# Nanobody mutations at a strand-and-loop surface of Entamoeba PCNA

The binder covers a patch of Entamoeba proliferating cell nuclear antigen (PCNA), the sliding clamp of DNA replication, where nonpolar side chains lie among loops rich in serine and threonine. It is a nanobody of 121 residues that reaches this surface mainly through its three CDR loops.

Target sequence: MSKFAFKNLEELKGIVQMIEKTNADYIPFVLDQDSLKIQMINSSTTVYFSVELKEELFHYLTCKERIQFSVPSQFFCNYILKTCQVSSELTVEIKKKKILFTTYKKGSPFTSGIPLTLCKSTIEFQQPKKKGDARITMKTIELIKSVKVVAGMDQPQISFKIHKNGKYEIIGSGNSIYQDSIQYFNEDGVLASVNLKETFNTSALLSFICVSPPLDYITILFYKSGPTYFQYHNALLDIVVVISKMRD

Starting nanobody: QVQLVESGGGLVQAGDSLRLSCAASGLTSSNSVMGWFRQAPGREREFVASITWFGVKLYGTDSVKGRFAISRDNAKNTMYLQMNSLKPEDTAVYYCAASEHPKSMERLDYWGQGTQVTVSS

Backbone model:
């Protein structure tokens, strides 16, 4: 019998926003002995993300054997988590044919259940072992601010232009009325073996990177012939977001 | 225009392994998805596996999970399906499929001609 109880639901706020942006009807969960994972791809298959909720996020996490199951998005995000925001407690118990969610209102338990649905299809992802052709490490809040500047100018495209000397620029473009916006950076946290310019849909970064609350630092890995990896983690969770670049 | 050419099919015995290849031409999107489907006589076409350009893989039923492995070489624009521990029920025509701008990892726009895989007892 597998069960877990969250210590803190604040870490889920940004994750819920990411899930909602996928437009998926169901959330696939993977429960292991020491973590709970969510791995999803959006409907246009341009963004993949993986969230690992580590054992430290839970009062307890008991898992007899690895199980993959799905939960309706509306039930979890709009019903259960809204109830939990009032109580800040959530216990989940996986039984043979059902999953029970227990929340508390003024100390009194409230239990809701759904049928247990095991995942038939499985997503697999293997992160490249190479550290990228270019890498930027920066404060997450600064990246969020930069993306929001681009979005505030109604620029549909956002580009990272990275120079071998370690300087880089964040460029907003594509609006027919406004000139491109350019933000200049000269930071020690940049490694580049080549000059690169990679362009993304601004809305993709808004939806999947600009989650709240932000972690302290984010690492961005760029590949000449691969997608871009946005990685951030702390003691409670690891998040990897993989975003396809826009075509020239 | 996108063209897909399968190879590697044939006749094998139960327990054998077989590797299918699909060479793509005209597939240039970094958002592209490639995949494998199969159809046995008298049965509906079945999703086997698909893979995005950035290496996210989706496998269909549990019967292929753990026995089949999909992979993709973006430099060669070629997709592979490694099929291990083959069973007679794996006998089918295997189709390569792809989309430049897919809306799903399971519904793809372009199709190859298919390659026959026959697994005898």
């Amino acid at each position: 019998m597998s069960k877990f109880a969250f210590k803190n639901l604040e870490e889920l706020k940004g994750i819920v926003q990411m899930i909602e942006k996928t437009n998926a009807d169901y959330i696939p969960f993977v429960l292991d002995q020491d973590s709970l994972k969510i791995q999803m791809i959006n409907s246009s298959t341009t963004v993949y993300f993986s969230v690992e909720l580590k054992e430290e996020l839970f009062h307890y996490l008991t898992c007899k054997e690895r199980i993959q199951f799905s939960v309706p998005s509306q039930f979890f995000c709009n019903y259960i988590l809204k109830t939990c925001q009032v109580s800040s407690e959530l216990t989940v118990e996986i039984k043979k044919k059902k999953i029970l969610f227990t929340t508390y209102k003024k100390g009194s338990p409230f239990t809701s259940g759904i049928p247990l649905t095991l995942c038939k299809s499985t997503i697999e992802f293997q992160q490249p072992k190479k550290k990228g052709d270019a890498r930027i490490t920066m404060k997450t809040i600064e990246l969020i601010k930069s993306v929001k500047v681009v979005a505030g100018m109604d620029q549909p495209q956002i580009s990272f232009k990275i120079h071998k000397n370690g300087k880089y620029e964040i460029i907003g473009s594509g609006n027919s009325i406004y000139q491109d916006s350019i933000q200049y950076f000269n930071e020690d946290g940049v490694l580049a073996s080549v000059n690169l310019k990679e362009t993304f849909n601004t809305s993709a970064l808004l939806s999947f990177i600009c989650v709240s609350p932000p972690l302290d630092y984010i690492t961005i890995l760029f590949y000449k012939s691969g997608p871009t990896y946005f990685q951030y983690h702390n003691a409670l969770l690891d998040i990897v977001v993989v975003i396809s670049k826009m075509r020239d | 225009q996108v063209q897909l050419v399968e190879s590697g099919g044939g006749l094998v015995q139960a327990g054998d392994s077989l590797r299918l290849s699909c060479a793509a031409s005209g597939l240039t999107s970094s958002n592209s998805v490639m995949g494998w489907f199969r159809q046995a006589p008298g049965r509906e076409r079945e999703f086997v596996a698909s893979i995005t350009w950035f290496g996210v893989k989706l496998y269909g039923t549990d019967s292929v999970k753990g026995r089949f492995a999909i992979s993709r070489d973006n430099a060669k624009n070629t997709m592979y399906l490694q099929m291990n521990s083959l069973k007679p029920e794996d006998t089918a025509v295997y189709y390569c499929a792809a989309s430049e701008h897919p809306k799903s990892m399971e519904r793809l726009d372009y199709w190859g001609q298919g390659t026959q895989v026959t697994v005898s007892s």

Numbering is sequential along each chain and follows no antibody scheme. All structures and binding outcomes here are computed, and none has been measured. Each candidate is made from the running best and compared with it. Mutations are always in the nanobody.

## CDR1 and its neighbors at the edges of the site

The first candidate combines V33->W in CDR1 with K103->R in CDR3. V33 rests against the target's T45, while K103 only grazes its S43. Predicted affinity decreases sharply, and no reliable binding pose emerges. Tryptophan may be too bulky for the space beside T45, although the arginine could share the blame.

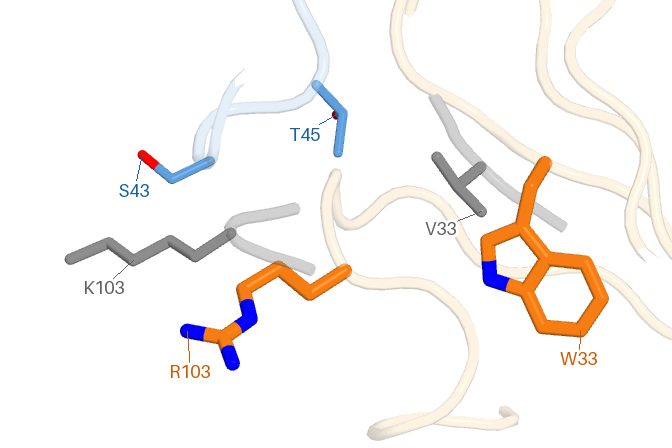
V33->W and K103->R beside target S43 and T45, with old side chains in gray, new ones in orange and target residues in blue. Only one of the repeated predictions is pictured each time, with dashes for its possible hydrogen bonds; the discussion ignores those that don't recur across predictions.

Next come S30->Y in CDR1 and Y59->K in CDR2. S30 hydrogen-bonds to the backbone of target K245, and Y59 lies against target E124 while making a backbone-to-backbone hydrogen bond with T122. Predicted affinity is essentially unchanged, so the starting design remains the running best. Y30 trades the hydrogen bond for packing on target K245 and R247. K59 keeps the contacts of the tyrosine and adds a salt bridge to E124 and a backbone hydrogen bond to S121. Gains and losses may cancel, or these contacts may be worth little, as exposed salt bridges often are.

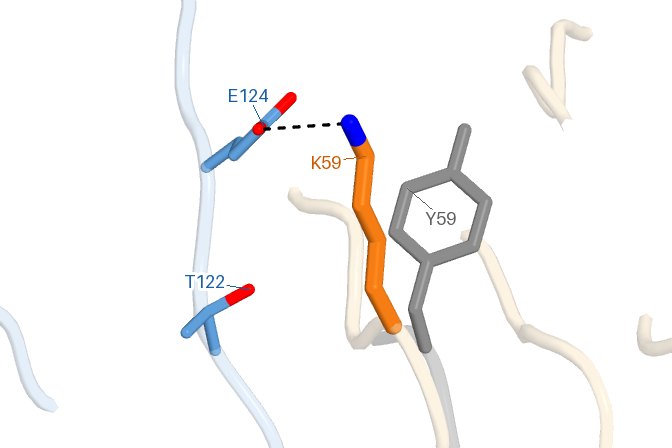
Y59->K with target T122 and E124.

## CDR2 along the target's strands

K57->T is paired with H101->R. K57 packs against target E124 and hydrogen-bonds to it backbone to backbone, whereas H101, in CDR3, has no stable contact with PCNA. This candidate is a poorer predicted binder and cannot be placed on the target with confidence. A short, neutral threonine may complement the glutamate less well than lysine does, but its effect cannot be separated from that of the arginine.

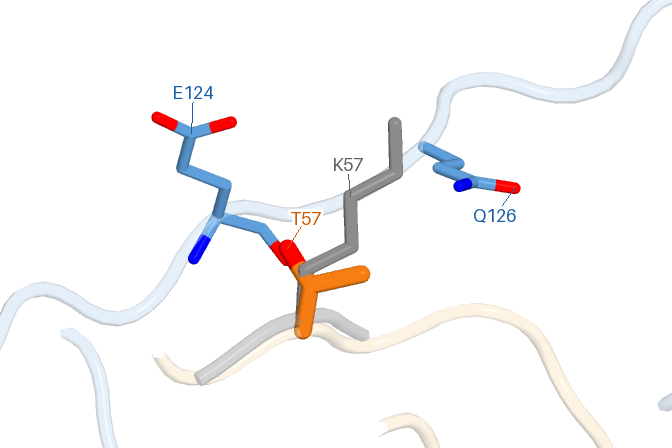
K57->T with target E124 and Q126.

V56->T alters a single CDR2 residue, one that sits against the aromatic rings of target Y48 and F125. The mutation is expected to reduce affinity greatly, leaving no dependable pose. Threonine has nearly the shape of valine, with a hydroxyl in place of a methyl group. The likely cost is therefore chemical: the hydroxyl must give up water to enter a nonpolar site.

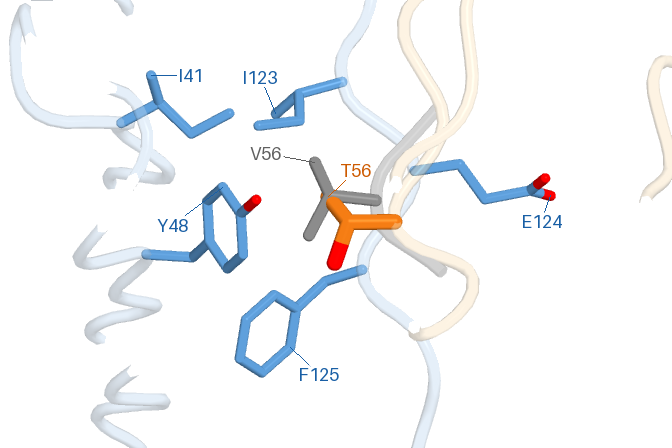
V56->T among target I41, Y48, I123, E124 and F125.

Two CDR2 residues change together in F54->P and L58->Q. F54 nestles among target T46, P227, V242 and S244, and L58 leans on target S121. The pair comes out far behind in the prediction, and its binding mode is unresolved. Proline removes the aromatic ring and constrains the loop, while glutamine puts a polar amide where leucine was. Either could account for the loss.

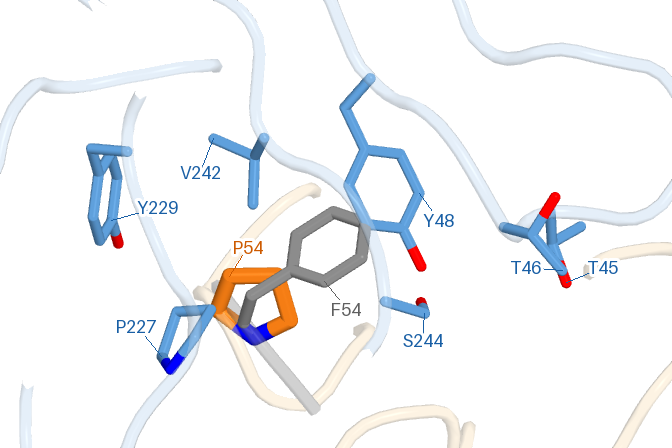
F54->P with target T45, T46, Y48, P227, Y229, V242 and S244.

## The CDR3 periphery

R107->K exchanges one positive side chain for another at a CDR3 position that makes no lasting contact with the target. The prediction is about level with the running best, and the mutation is not kept. Lysine also stays clear of PCNA, which fits a conservative change away from the interface.

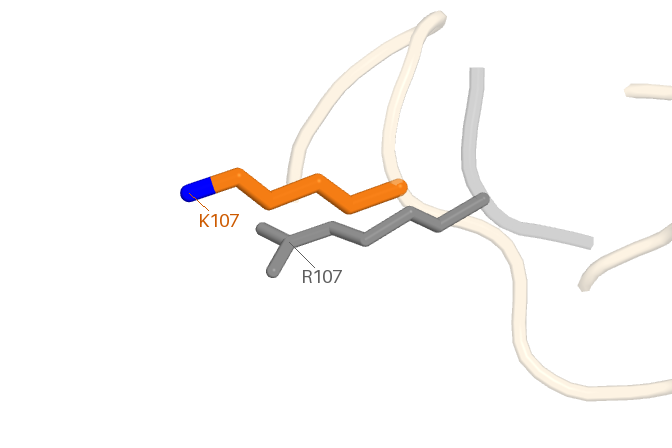
R107->K, with no target residue near enough to be drawn.

## The T45 loop and the adjoining surface

Another candidate carries N31->L and F54->K. N31, in CDR1, touches target T46 and hydrogen-bonds to S244, both of which also border F54. Together the mutations are expected to hurt badly, and no credible complex is obtained. Leucine cannot make a side-chain hydrogen bond, and lysine brings a charge toward the nonpolar P227 and V242. Each is a plausible mismatch, but neither is tested alone.

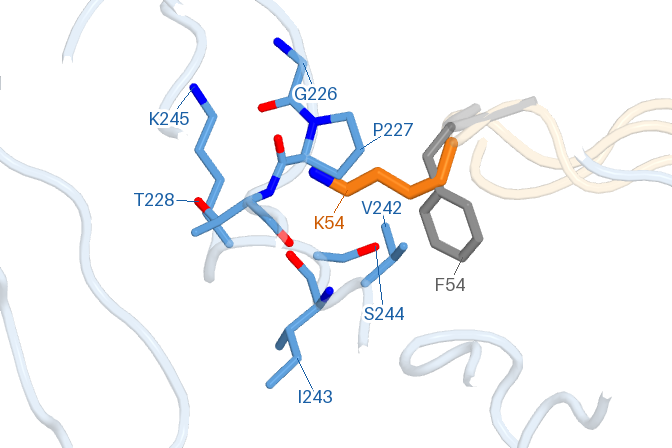
F54->K, overlaid on the earlier design's pose, with target residues including P227, V242 and S244.

N31->Y and P102->H flank the same target loop, with N31 at T46 and S244, and P102 of CDR3 against T45. The result is a much poorer predicted binder with an uncertain pose. Both replacements are larger and may crowd the loop, and losing proline could also loosen CDR3.

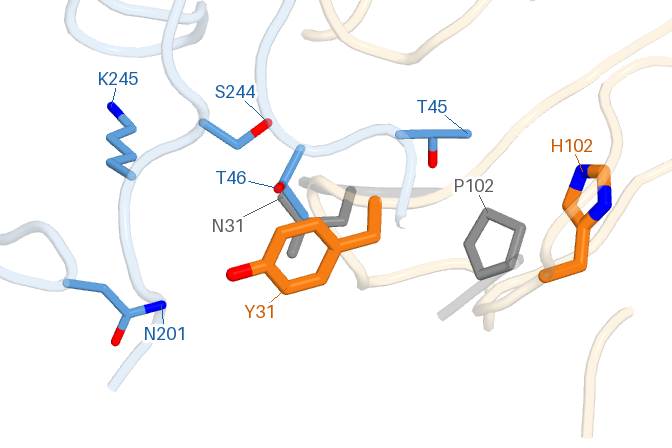
N31->Y and P102->H with target T45, T46, N201, S244 and K245.

L58->F is combined with S104->R. L58 contacts target S121, while S104 in CDR3 only brushes target S43 and T45. Predicted affinity decreases steeply, with no convincing placement of the nanobody. Phenylalanine preserves nonpolar character, so its shape may be at fault, or there may be no room for arginine beside the target loop.

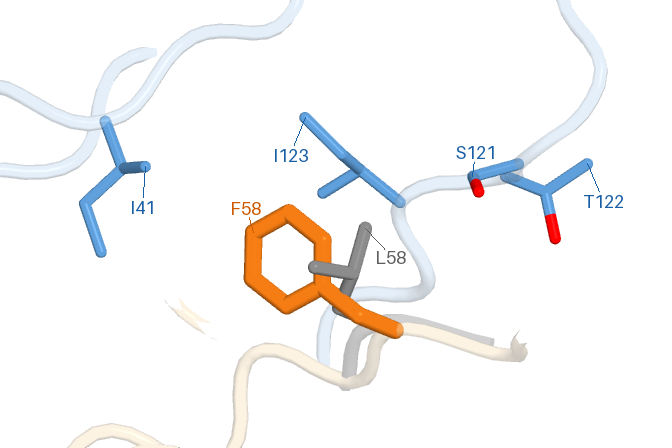
L58->F with target I41, S121, T122 and I123.

## CDR3 and the CDR2 contact face

H101->M replaces the CDR3 histidine that has no stable partner on the target. It is expected to enhance affinity, and this candidate becomes the running best. Methionine makes no lasting target contact either, but contacts shift elsewhere. V56 now also packs on target I41 and I123, and the backbone of N31 hydrogen-bonds to target T45. N31 loses its bond to S244, and the nanobody's W53 leaves target G226. The benefit may come indirectly from a change in how the loops sit, though the contacts do not establish a cause.

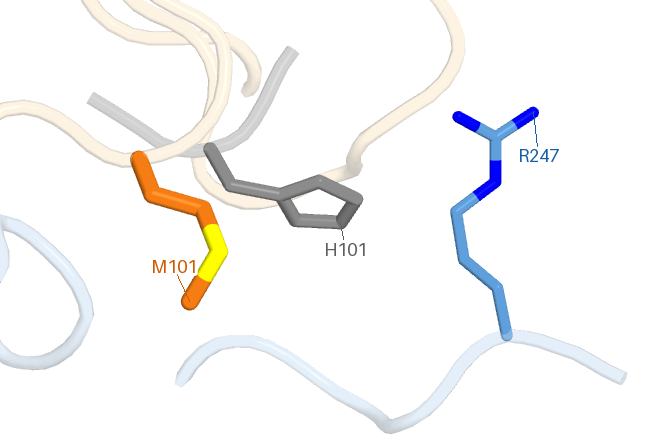
H101->M with target R247.

On this M101 background, L58->N changes the leucine that now lies against both S121 and I123 of the target. The candidate falls far behind in the prediction and yields no trustworthy pose. Asparagine is shorter and polar, and probably covers I123 poorly. Since the candidates with glutamine and phenylalanine here also fare badly, size and shape may matter along with nonpolar character, although only asparagine is tested on its own.

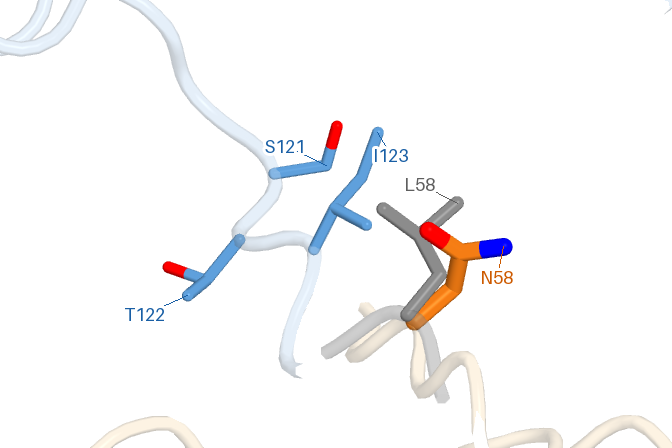
L58->N with target S121, T122 and I123.

F54->W is made together with L108->F. In the running best, F54 is surrounded by target T46, Y48, P227, V242 and S244, and L108 in CDR3 has no persistent target contact. Predicted affinity increases, and both mutations join M101 in the running best. W54 retains the phenylalanine's partners, extends to target V47 and F125, and hydrogen-bonds to the backbone of T45, while N31 loses its backbone bond to T45. F108 stays off the target. The indole seems to fill the pocket more fully while offering a hydrogen-bond donor, but a contribution from F108 cannot be excluded.

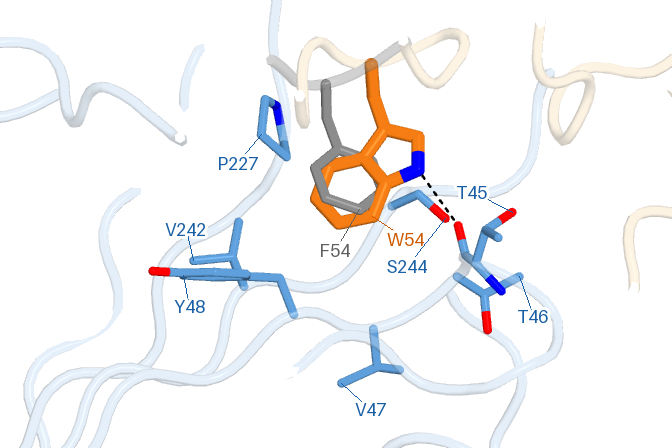
F54->W with target T45, T46, V47, Y48, P227, V242 and S244.

## The rim at R247 and S43

W53->S and S104->G both shrink a side chain. By now W53, in CDR2, rests on target R247, and S104 forms a backbone-to-backbone hydrogen bond with target S43. The candidate comes out ahead in the prediction, and both mutations are carried forward. S53 has no stable target contact, while G104 preserves the bond to S43. The tryptophan's packing thus appears dispensable in this setting. Removing its bulk may ease the fit of the neighboring W54, or glycine may let CDR3 settle against the target loop, but the contacts do not explain the gain.

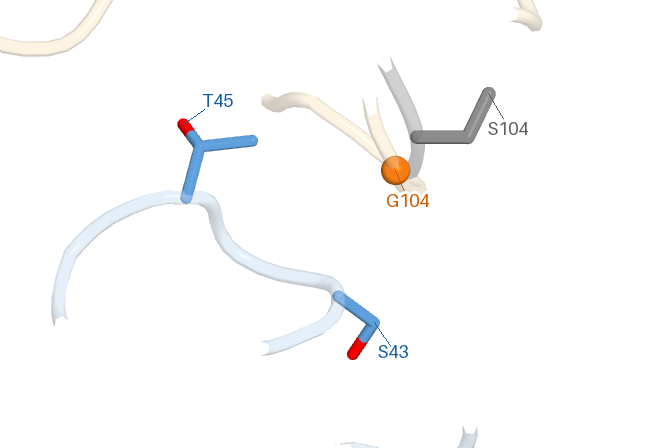
S104->G with target S43 and T45.

P102->W and G104->A enlarge two CDR3 residues, the proline against target T45 and the glycine bonded to the backbone of S43. They are expected to reduce affinity severely, and the pose becomes unreliable. Because serine is tolerated at 104, the size of alanine is a less likely culprit than the exchange of proline for a bulky tryptophan, though neither mutation is isolated.

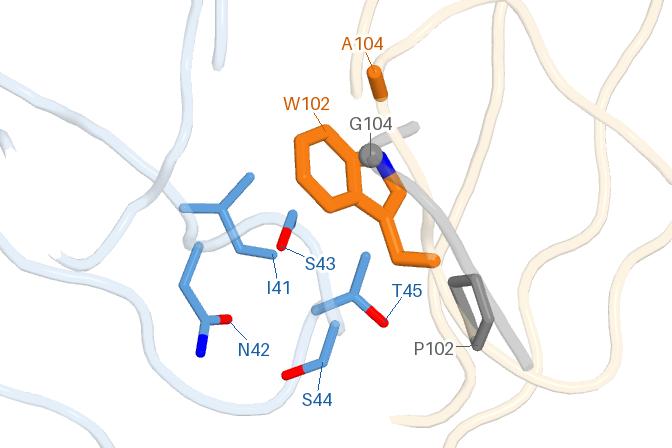
P102->W and G104->A, overlaid on the earlier design's pose, with target I41, N42, S43, S44 and T45.

## The resulting complex

The best design overall carries W53->S, F54->W, H101->M, S104->G and L108->F. It is a far better predicted binder than the starting nanobody, and its interface is modelled with confidence.

Final nanobody: QVQLVESGGGLVQAGDSLRLSCAASGLTSSNSVMGWFRQAPGREREFVASITSWGVKLYGTDSVKGRFAISRDNAKNTMYLQMNSLKPEDTAVYYCAASEMPKGMERFDYWGQGTQVTVSS

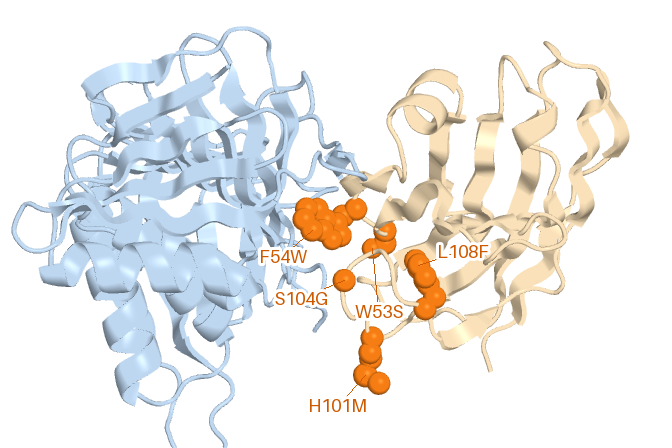
The whole final complex, with the target in pale blue, the nanobody in pale orange and side chains that differ from the start as orange spheres.

## What this surface favors

The predictions favor a nonpolar core supplied by CDR2. Nanobody position 54 suits a large aromatic, with tryptophan filling the pocket lined by target T46, V47, Y48, F125, P227, V242 and S244 and bonding to the backbone of T45. Valine at 56 covers target I41, Y48, I123 and F125, leucine at 58 covers S121 and I123, and M105 of CDR3 adds packing on I41. Beside this core, nanobody K57, Y59 and T61 pair backbone to backbone with target E124, T122 and K120, respectively. Adding a salt bridge from position 59 brings no evident predicted gain.

Around the target's S43 to T46 loop, the predictions favor compact residues: N31 hydrogen-bonding to S44 and T45, V33 and P102 against T45, and G104 bonded to the backbone of S43. Methionine is favored at 101 despite having no steady contact, and position 53 can be small.

The clearest things to avoid are threonine at 56 and asparagine at 58, polar residues that each sharply lower predicted affinity on their own. Paired mutations also argue, less directly, against proline or lysine at 54 and against bulky side chains at 31, 33, 102 and 104.